# Nanobody Mutations against Ammonia Monooxygenase

The target was ammonia monooxygenase from *Bradyrhizobium*, possibly a single domain of it, and the binder was a nanobody. Both chains are numbered sequentially.

Target sequence: MGAIGKKLRSASGADGYRAILHWCPGCDEVHGIKIAGPGASWSFNGDYERPTFNPSVLIWTNHDGQKRLPEGQRRTECHYFIRDGRIEFCADSPHKLSGQTVELSDWPYAPGTYGGVDE

Starting nanobody: QVQLQESGGGLVQPGGSLRLSCAASGRIDSDYNWSWFRQAPGKEREFVAVALREGNATFYADSVQGRFTVSRDDAKNTVYLQMNSLKPEDTAVYYCAIGYSYRFFGGRLYWGQGTQVTVSS

Predicted starting complex, target first:
Amino acid sequence: MGAIGKKLRSASGADGYRAILHWCPGCDEVHGIKIAGPGASWSFNGDYERPTFNPSVLIWTNHDGQKRLPEGQRRTECHYFIRDGRIEFCADSPHKLSGQTVELSDWPYAPGTYGGVDE
Amino acid sequence: QVQLQESGGGLVQPGGSLRLSCAASGRIDSDYNWSWFRQAPGKEREFVAVALREGNATFYADSVQGRFTVSRDDAKNTVYLQMNSLKPEDTAVYYCAIGYSYRFFGGRLYWGQGTQVTVSS
Repeated sequence: MGAIGKKLRSASGADGYRAILHWCPGCDEVHGIKIAGPGASWSFNGDYERPTFNPSVLIWTNHDGQKRLPEGQRRTECHYFIRDGRIEFCADSPHKLSGQTVELSDWPYAPGTYGGVDE
Repeated sequence: QVQLQESGGGLVQPGGSLRLSCAASGRIDSDYNWSWFRQAPGKEREFVAVALREGNATFYADSVQGRFTVSRDDAKNTVYLQMNSLKPEDTAVYYCAIGYSYRFFGGRLYWGQGTQVTVSS
């Protein structure tokens, strides 16, 4: 199940791709942060209880709903830092926790279930 | 509004293989990420695999890494999930989804109807 403590999960792909997954309390959804593989990757301090990633994470889209936006336009879906186990949402995040800093959520599922912790 | 239709589910013995397909209709481009999720009875939906539109990047949950392969055929607006070495714990309804976010995971997803996969002896 790729569990790493109570906050983080992992995903991997071909060519050495690796990502850390976390729950986002602003989006009520899983987010992934690429930490290895070809191309740019985030740095991760290796602390699964008090994680820090650099730089910020910007989740954006070139669509409004299912309609493509005009060339060069984009819309922010979530924008944040994760520092010392806290998620710091930037003011351009368009959700309920915009501009707020909260403790990074525990993974919301019980151990041993799909989406739960690895045993 | 795009509609997603999964197919290829069924009953298979442990160690067997299945190939799932999901076709998108109602779209004129393929500028989106494809994802597979699964949900077992009484459990929350969980991530299985994603095929990003950028490059050939694919990512998998650790529980399926090495056994499952996601691929996309943009000309057909179709994503596939090749599932090998299936185990009883892979039993679930499998959902495809598309998302328009440019980063790894996150953002709104648009979901298919689901296809049942049952792995039992």

Nothing here was measured in a laboratory: the structures were computed, and each effect was judged by how well a structure prediction model rated the interface.

## 1. Y100→K + F105→I

Round 1 changed two CDR3 residues of the starting nanobody, Y100→K and F105→I, and the pair ranked far lower than the parent. Y100 had lain against target H63 and Q66, with hydrogen bonds to T61 (through its backbone) and Q66 (through its side chain), while F105 had covered L21 and H31. The model could not place either replacement reliably, so the new contacts explain little. Losing two aromatic rings, one of them to a charged chain, may have contributed. The start remained the current lead.

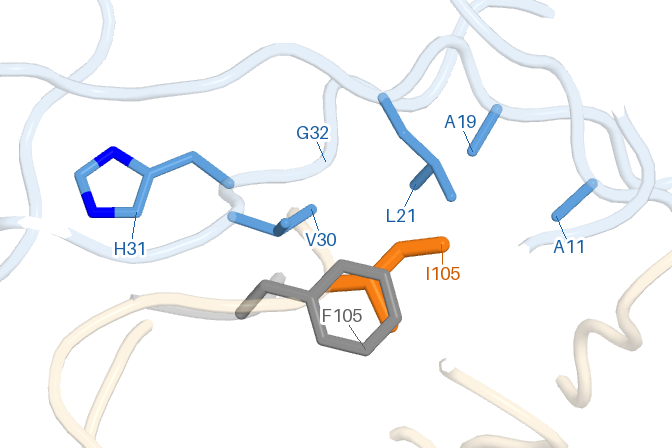
Close-up of F105→I, with the old side chain in gray, the new one in orange and target residues A11, A19, L21, V30, H31 and G32 in blue. The close-ups each come from a single predicted structure, whose polar contacts are dashed; the text follows the consensus of the predictions, so the two can differ.

## 2. Y100→A + Y102→M

With Y100→A and Y102→M, both in CDR3, predicted binding was weaker. A100 made no lasting contact with the target. Y102 had paired backbone to backbone with target W60 and rested on its side chain; M102 merely grazed V30. The binder also settled in a different pose, so the loss cannot be pinned on one mutation. Alanine is probably too small to replace the tyrosine's contacts. The starting design stayed in the lead.

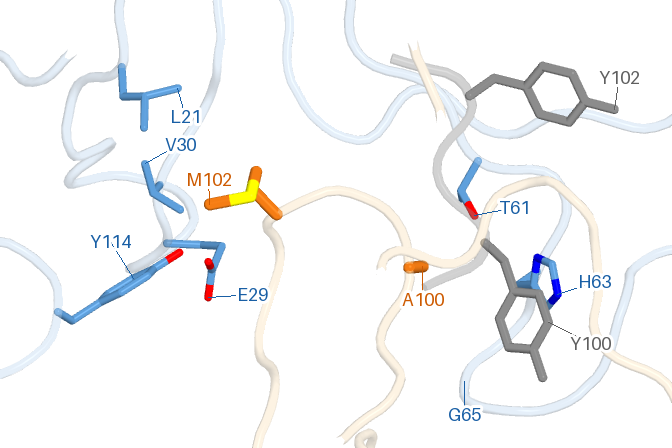
Close-up of Y100→A and Y102→M, with target residues L21, E29, V30, T61, H63, G65 and Y114.

## 3. T58→K + Y102→G

Round 3 joined T58→K in CDR2 to Y102→G in CDR3, and the calculation disfavored the combination. T58 had only brushed target G13 and A14, and K58 found no stable partner. G102 lost both the backbone pairing and the side-chain contact with W60. Nearby, Y100 gave up its backbone bond to T61 and its contact with Q66, and S101 its hydrogen bond to E77. The loss of backbone pairing at 102 is a plausible reason, though K58 may have played a part. The current lead did not change.

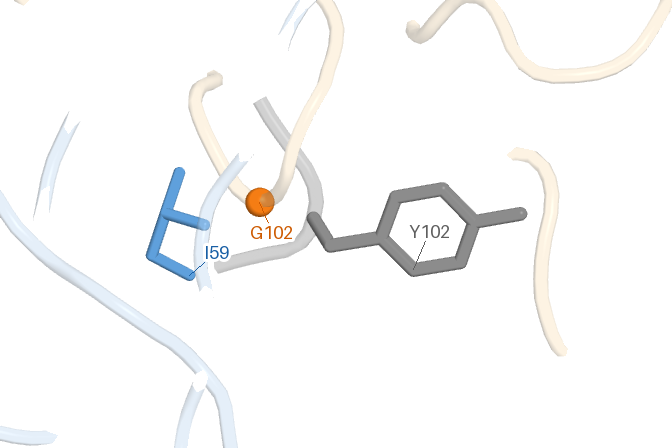
Close-up of Y102→G, the old binder laid onto the new pose, with target residue I59.

## 4. R53→W + Y100→R

R53→W in CDR2 and Y100→R in CDR3 were expected to hurt binding badly. R53 had made only slight contact with target N62, whereas Y100 held its place beside H63, Q66 and T61. Neither new side chain was placed with any certainty, so the model offers no contact-level explanation. Arginine does lack the tyrosine's aromatic ring, which may matter beside H63. The start was retained once more.

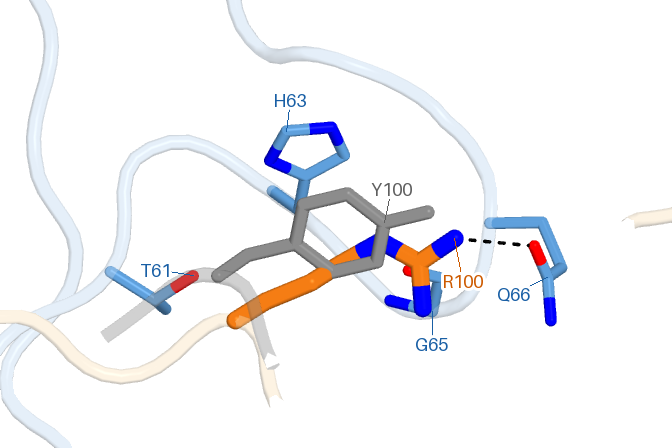
Close-up of Y100→R, with target residues T61, H63, G65 and Q66.

## 5. R103→S + L109→R

The CDR3 pair R103→S and L109→R ranked higher than the start and became the current lead. R103 had reached W42 and I59 and bonded to the backbone of L58; S103 kept only I59. L109 had no steady partner, but R109 formed a salt bridge with target E29. Binder residues F37, F47 and F104 also gained contacts with V30, L21 and I33 respectively. The attraction between opposite charges at R109 and E29 is a likely contributor, although the two mutations were never separated.

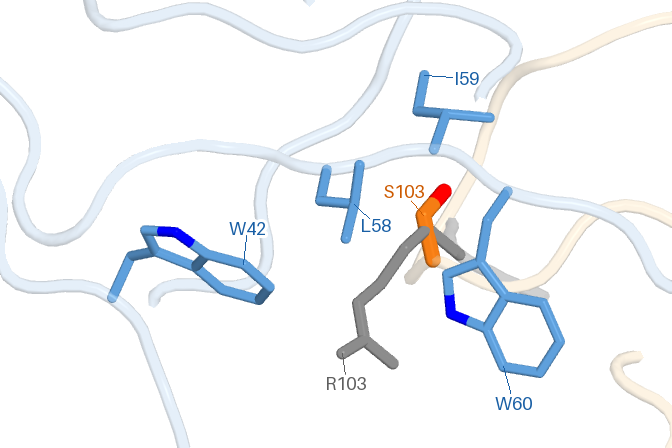
Close-up of R103→S, with target residues W42, L58, I59 and W60.

## 6. F104→Q + G106→H

Built on that lead, F104→Q and G106→H in CDR3 ranked far lower. F104 had covered A19, G32, I33 and K34 on the target; Q104 touched I59 instead. H106 settled against V30, where G106 had made only light contact. The wider interface loosened too: F37 and F47 left V30 and L21, and F105 lost its backbone pairing with G32. A polar glutamine is probably a poorer match than phenylalanine for nonpolar A19 and I33, but H106 may share the blame. Neither mutation was kept.

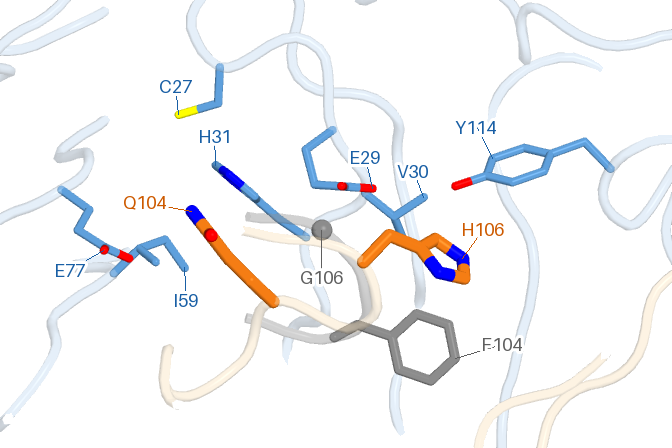
Close-up of F104→Q and G106→H, the old binder laid onto the new pose, with target residues C27, E29, V30, H31, I59, E77 and Y114.

## 7. Y100→Q + S103→V

Replacing Y100 with glutamine and S103 with valine, again in CDR3, made predicted binding much weaker. Q100 was not idle: its side chain bonded to T61 and to the backbone of W60. It lost H63 and Q66, however, and V103 moved from I59 to E29 as the whole pose changed. New hydrogen bonds apparently did not make up for the aromatic contacts, though the effect of V103 cannot be separated. The lead from round 5 stood.

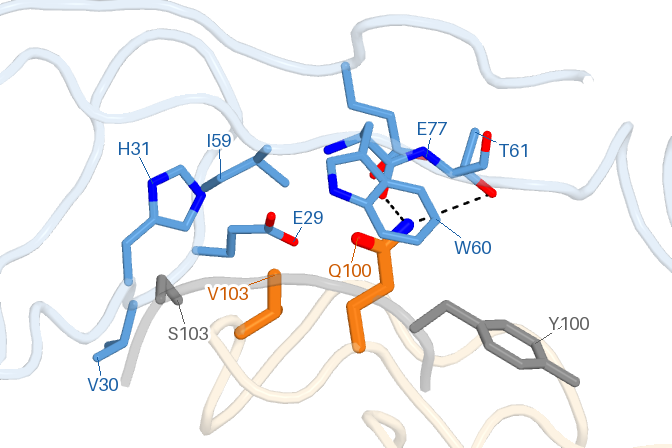
Close-up of Y100→Q and S103→V, the old binder laid onto the new pose, with target residues E29, V30, H31, I59, W60, T61 and E77.

## 8. S101→Y + R108→N

S101→Y and R108→N, two more CDR3 mutations, were strongly disfavored by the calculation. S101 had formed a hydrogen bond with target E77; Y101 only skimmed I59. R108 had touched E77 lightly, and N108 kept no steady contact. The pose shifted, with F37, F47 and Y100 losing contacts elsewhere, despite new hydrogen bonds from G107 to E29 and from Y110 to Q66. Tyrosine may simply be too bulky where the small serine sat. The lead was unchanged.

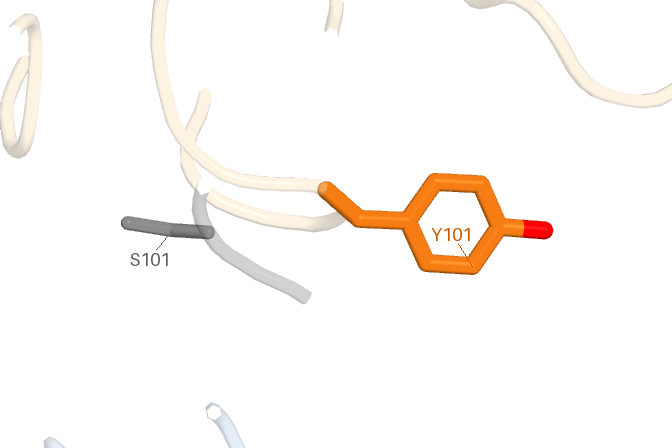
Close-up of S101→Y, the old binder laid onto the new pose, with no target residue close enough to be drawn.

## 9. F59→Y + G106→F

F59→Y in CDR2 was paired with G106→F in CDR3, and the result ranked lower than the current lead. F59 had lain along S12, Y17, R18 and A19 of the target, of which Y59 kept S12 and Y17. F106 made no more than light contact around V30. E44 and F104 gained T113 and L21, but F37 and F47 lost V30 and L21. These exchanges do not show which mutation was responsible, and both were dropped.

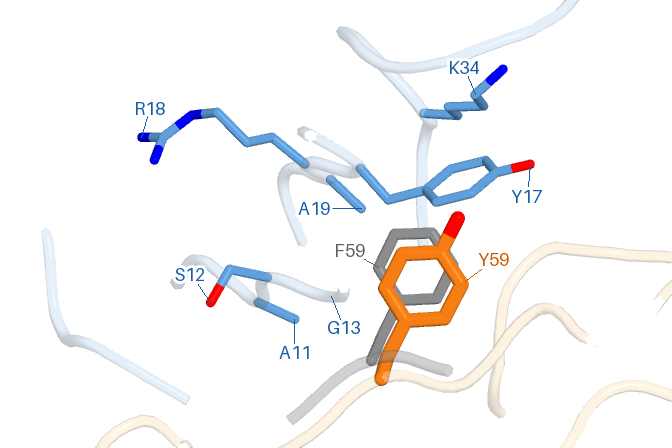
Close-up of F59→Y, with target residues A11, S12, G13, Y17, R18, A19 and K34.

## 10. Y32→V + Y102→G

Y32→V in CDR1 and Y102→G in CDR3 were favored together, and the pair joined R103→S and L109→R in a new lead. Position 32 had no steady target contact before or after. G102 lost the tyrosine's side-chain contact with W60 but, unlike in round 3, kept the backbone pairing and added a backbone hydrogen bond to E77. As the pose shifted, R53 took hold of W60 and Y60 met G13. Glycine's small size may have allowed this closer fit, though the contribution of V32 is unknown.

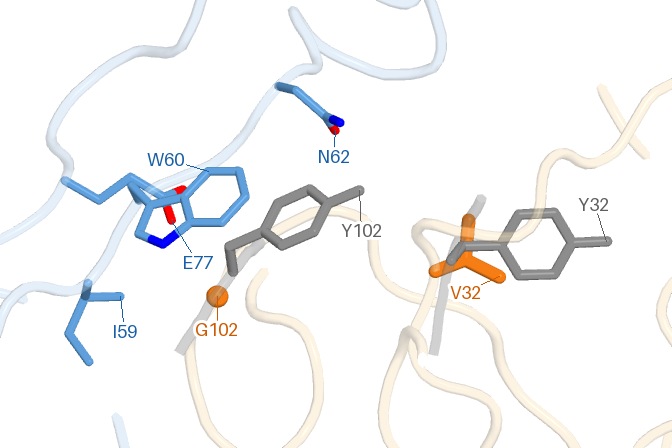
Close-up of Y32→V and Y102→G, with target residues I59, W60, N62 and E77.

## 11. T58→P + S101→V

T58→P in CDR2 and S101→V in CDR3 were expected to hurt binding. P58, like T58, made only light contact near G13. V101 stayed close to I59, W60, T61 and E77 but lost the hydrogen bond to E77, as its nonpolar side chain cannot form one. That is a reasonable partial explanation. R53 also let go of W60, and Y60 of G13, while F104 and F105 gained contacts with A19, L21 and G32. The round 10 design remained in front.

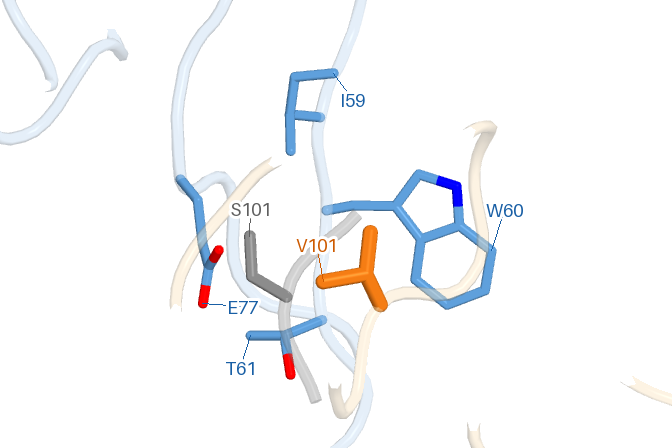
Close-up of S101→V, with target residues I59, W60, T61 and E77.

## 12. T58→M + F59→Y

The neighboring CDR2 mutations T58→M and F59→Y gave stronger predicted binding, and both were carried forward in a new lead. M58 only brushed S12 and G13. Y59 kept every listed contact of F59, with A11, S12, Y17, R18 and A19, which it had not managed in round 9. Elsewhere, E44 reached Y109, F47 reached Y114 and F104 reached H31, while F37 and R109 gave up Y114. The contacts do not clearly explain the gain or divide it between the two mutations.

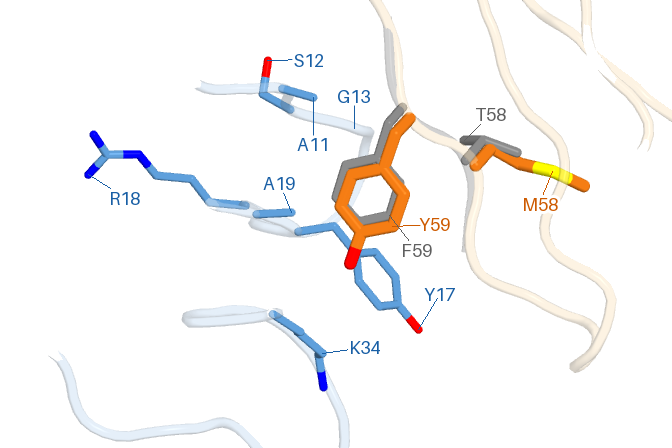
Close-up of T58→M and F59→Y, with target residues A11, S12, G13, Y17, R18, A19 and K34.

## 13. D29→E + R108→I

D29→E in CDR1 and R108→I in CDR3 ranked far lower than the new lead. D29 had formed a salt bridge with target R68 and rested against H63; E29 of the binder kept H63 but lost R68. I108 gained a backbone hydrogen bond to the target's own E29. The pose shifted, costing V2 its bond to Q66 and R53 its bond to W60. Since glutamate carries the same charge as aspartate, its extra length may have been the problem, but R108→I clouds the reading.

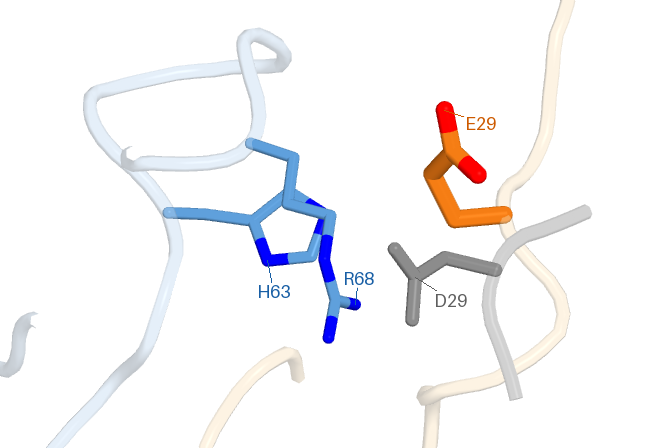
Close-up of D29→E, with target residues H63 and R68.

## 14. Y100→Q + Y110→N

Y100→Q returned, this time with Y110→N, also in CDR3, and predicted binding was far weaker. Q100 kept contact with T61 but lost the backbone bond there, along with H63 and Q66. N110 had no steady contact, whereas Y110 had lain against Q66. V2 and R53 lost their bonds to Q66 and W60, while F104 and F105 gained contacts with A19, L21 and H31. Removing two aromatic side chains beside Q66 probably weakened that edge. The round 12 design held its place.

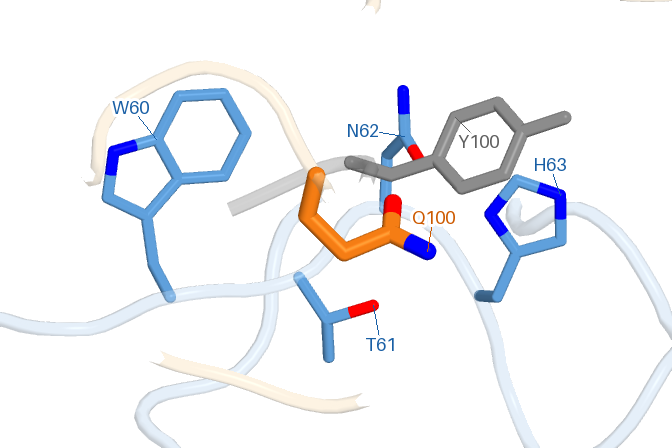
Close-up of Y100→Q, the old binder laid onto the new pose, with target residues W60, T61, N62 and H63.

## 15. R53→M + E54→K

In CDR2, R53→M and E54→K were predicted to be strongly harmful. R53 had bonded to the backbone of target W60 and rested on its side chain; M53 kept neither contact. E54 had scarcely met W60, and K54 had no steady partner. S101 exchanged its bond to E77 for one to the backbone of W60, and Y60 lost G13. Methionine's nonpolar side chain could not replace the hydrogen bond from arginine, a likely part of the loss. Both mutations were left behind.

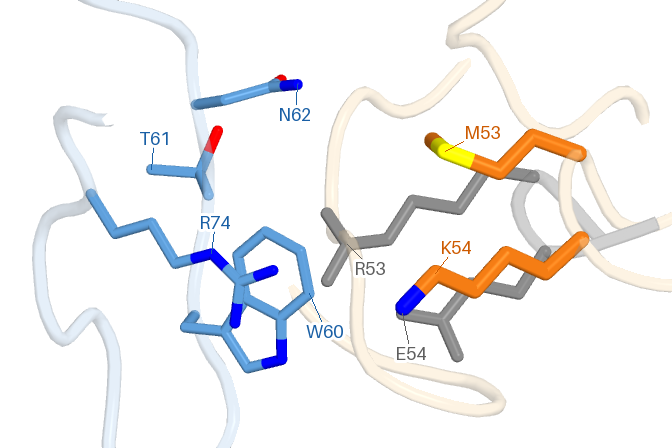
Close-up of R53→M and E54→K, with target residues W60, T61, N62 and R74.

## 16. M58→Y + Y100→H

M58→Y in CDR2 and Y100→H in CDR3 fell far below the current lead. Y58 touched the target as lightly as M58 had. H100 stayed beside H63 but lost Q66 and the backbone bond to T61, and R53 again released W60. Histidine is aromatic but smaller than tyrosine, which may be why it did not span the same surface, though Y58 may have added to the loss. The round 12 design therefore finished as the best overall.

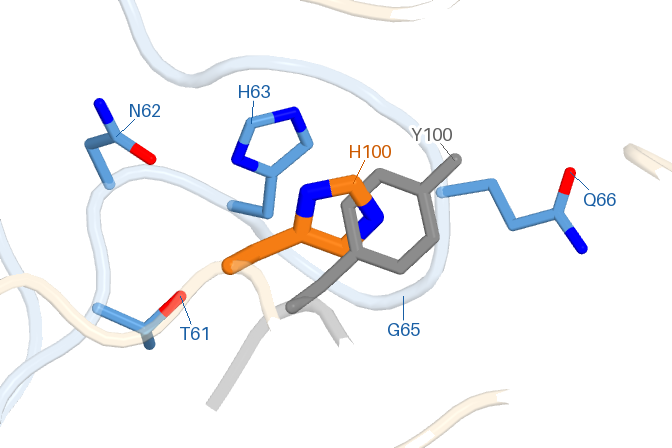
Close-up of Y100→H, with target residues T61, N62, H63, G65 and Q66.

## The final design

The final nanobody carried Y32→V, T58→M, F59→Y, Y102→G, R103→S and L109→R. It ranked far higher than the start, and its interface was modelled with confidence.

Final nanobody: QVQLQESGGGLVQPGGSLRLSCAASGRIDSDVNWSWFRQAPGKEREFVAVALREGNAMYYADSVQGRFTVSRDDAKNTVYLQMNSLKPEDTAVYYCAIGYSGSFFGGRRYWGQGTQVTVSS

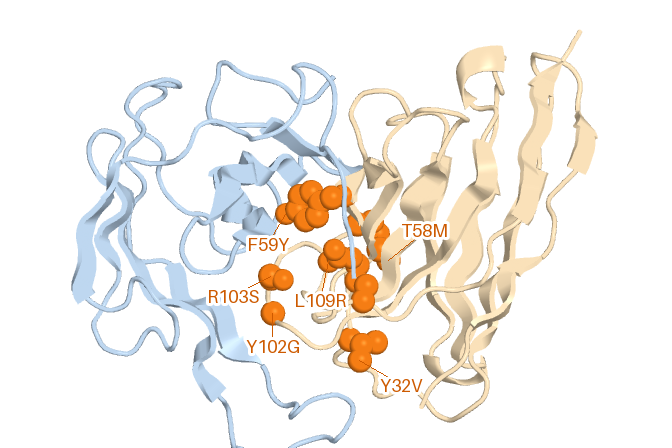
The whole final complex, with the target in pale blue, the binder in pale orange and the side chains that differ from the start shown as orange spheres.

## What this target wants from a binder

The predictions favored tyrosine at binder position 100, where it spanned target H63 and Q66 while its backbone bonded to T61. Lysine, alanine, arginine, glutamine and histidine all ranked lower there, though always alongside another mutation. Next to it, a small polar serine at 101 suited E77; tyrosine and valine both lost that bond.

Position 102 depended on its surroundings. Glycine was disfavored in round 3 but favored in round 10, when the backbone pairing with W60 survived. Arginine at 53 supported the same strand once the pose had shifted, and aspartate at 29 matched the positive charge of R68. Their replacements ranked far lower, again in pairs.

Aromatic side chains suited the largely nonpolar surface around A19, L21 and H31, where F104→Q and F105→I both featured in losing pairs. At 59, tyrosine won beside M58 but lost beside F106, so its value remains uncertain. R109 arrived in a favored pair with a salt bridge to E29, yet that bridge is absent from the final contacts.

The predictions therefore advise against replacing Y100, enlarging S101 or removing its hydroxyl, and filling G106, where histidine and phenylalanine both appeared in losing pairs. Because every round changed two residues, these remain leanings to test one mutation at a time.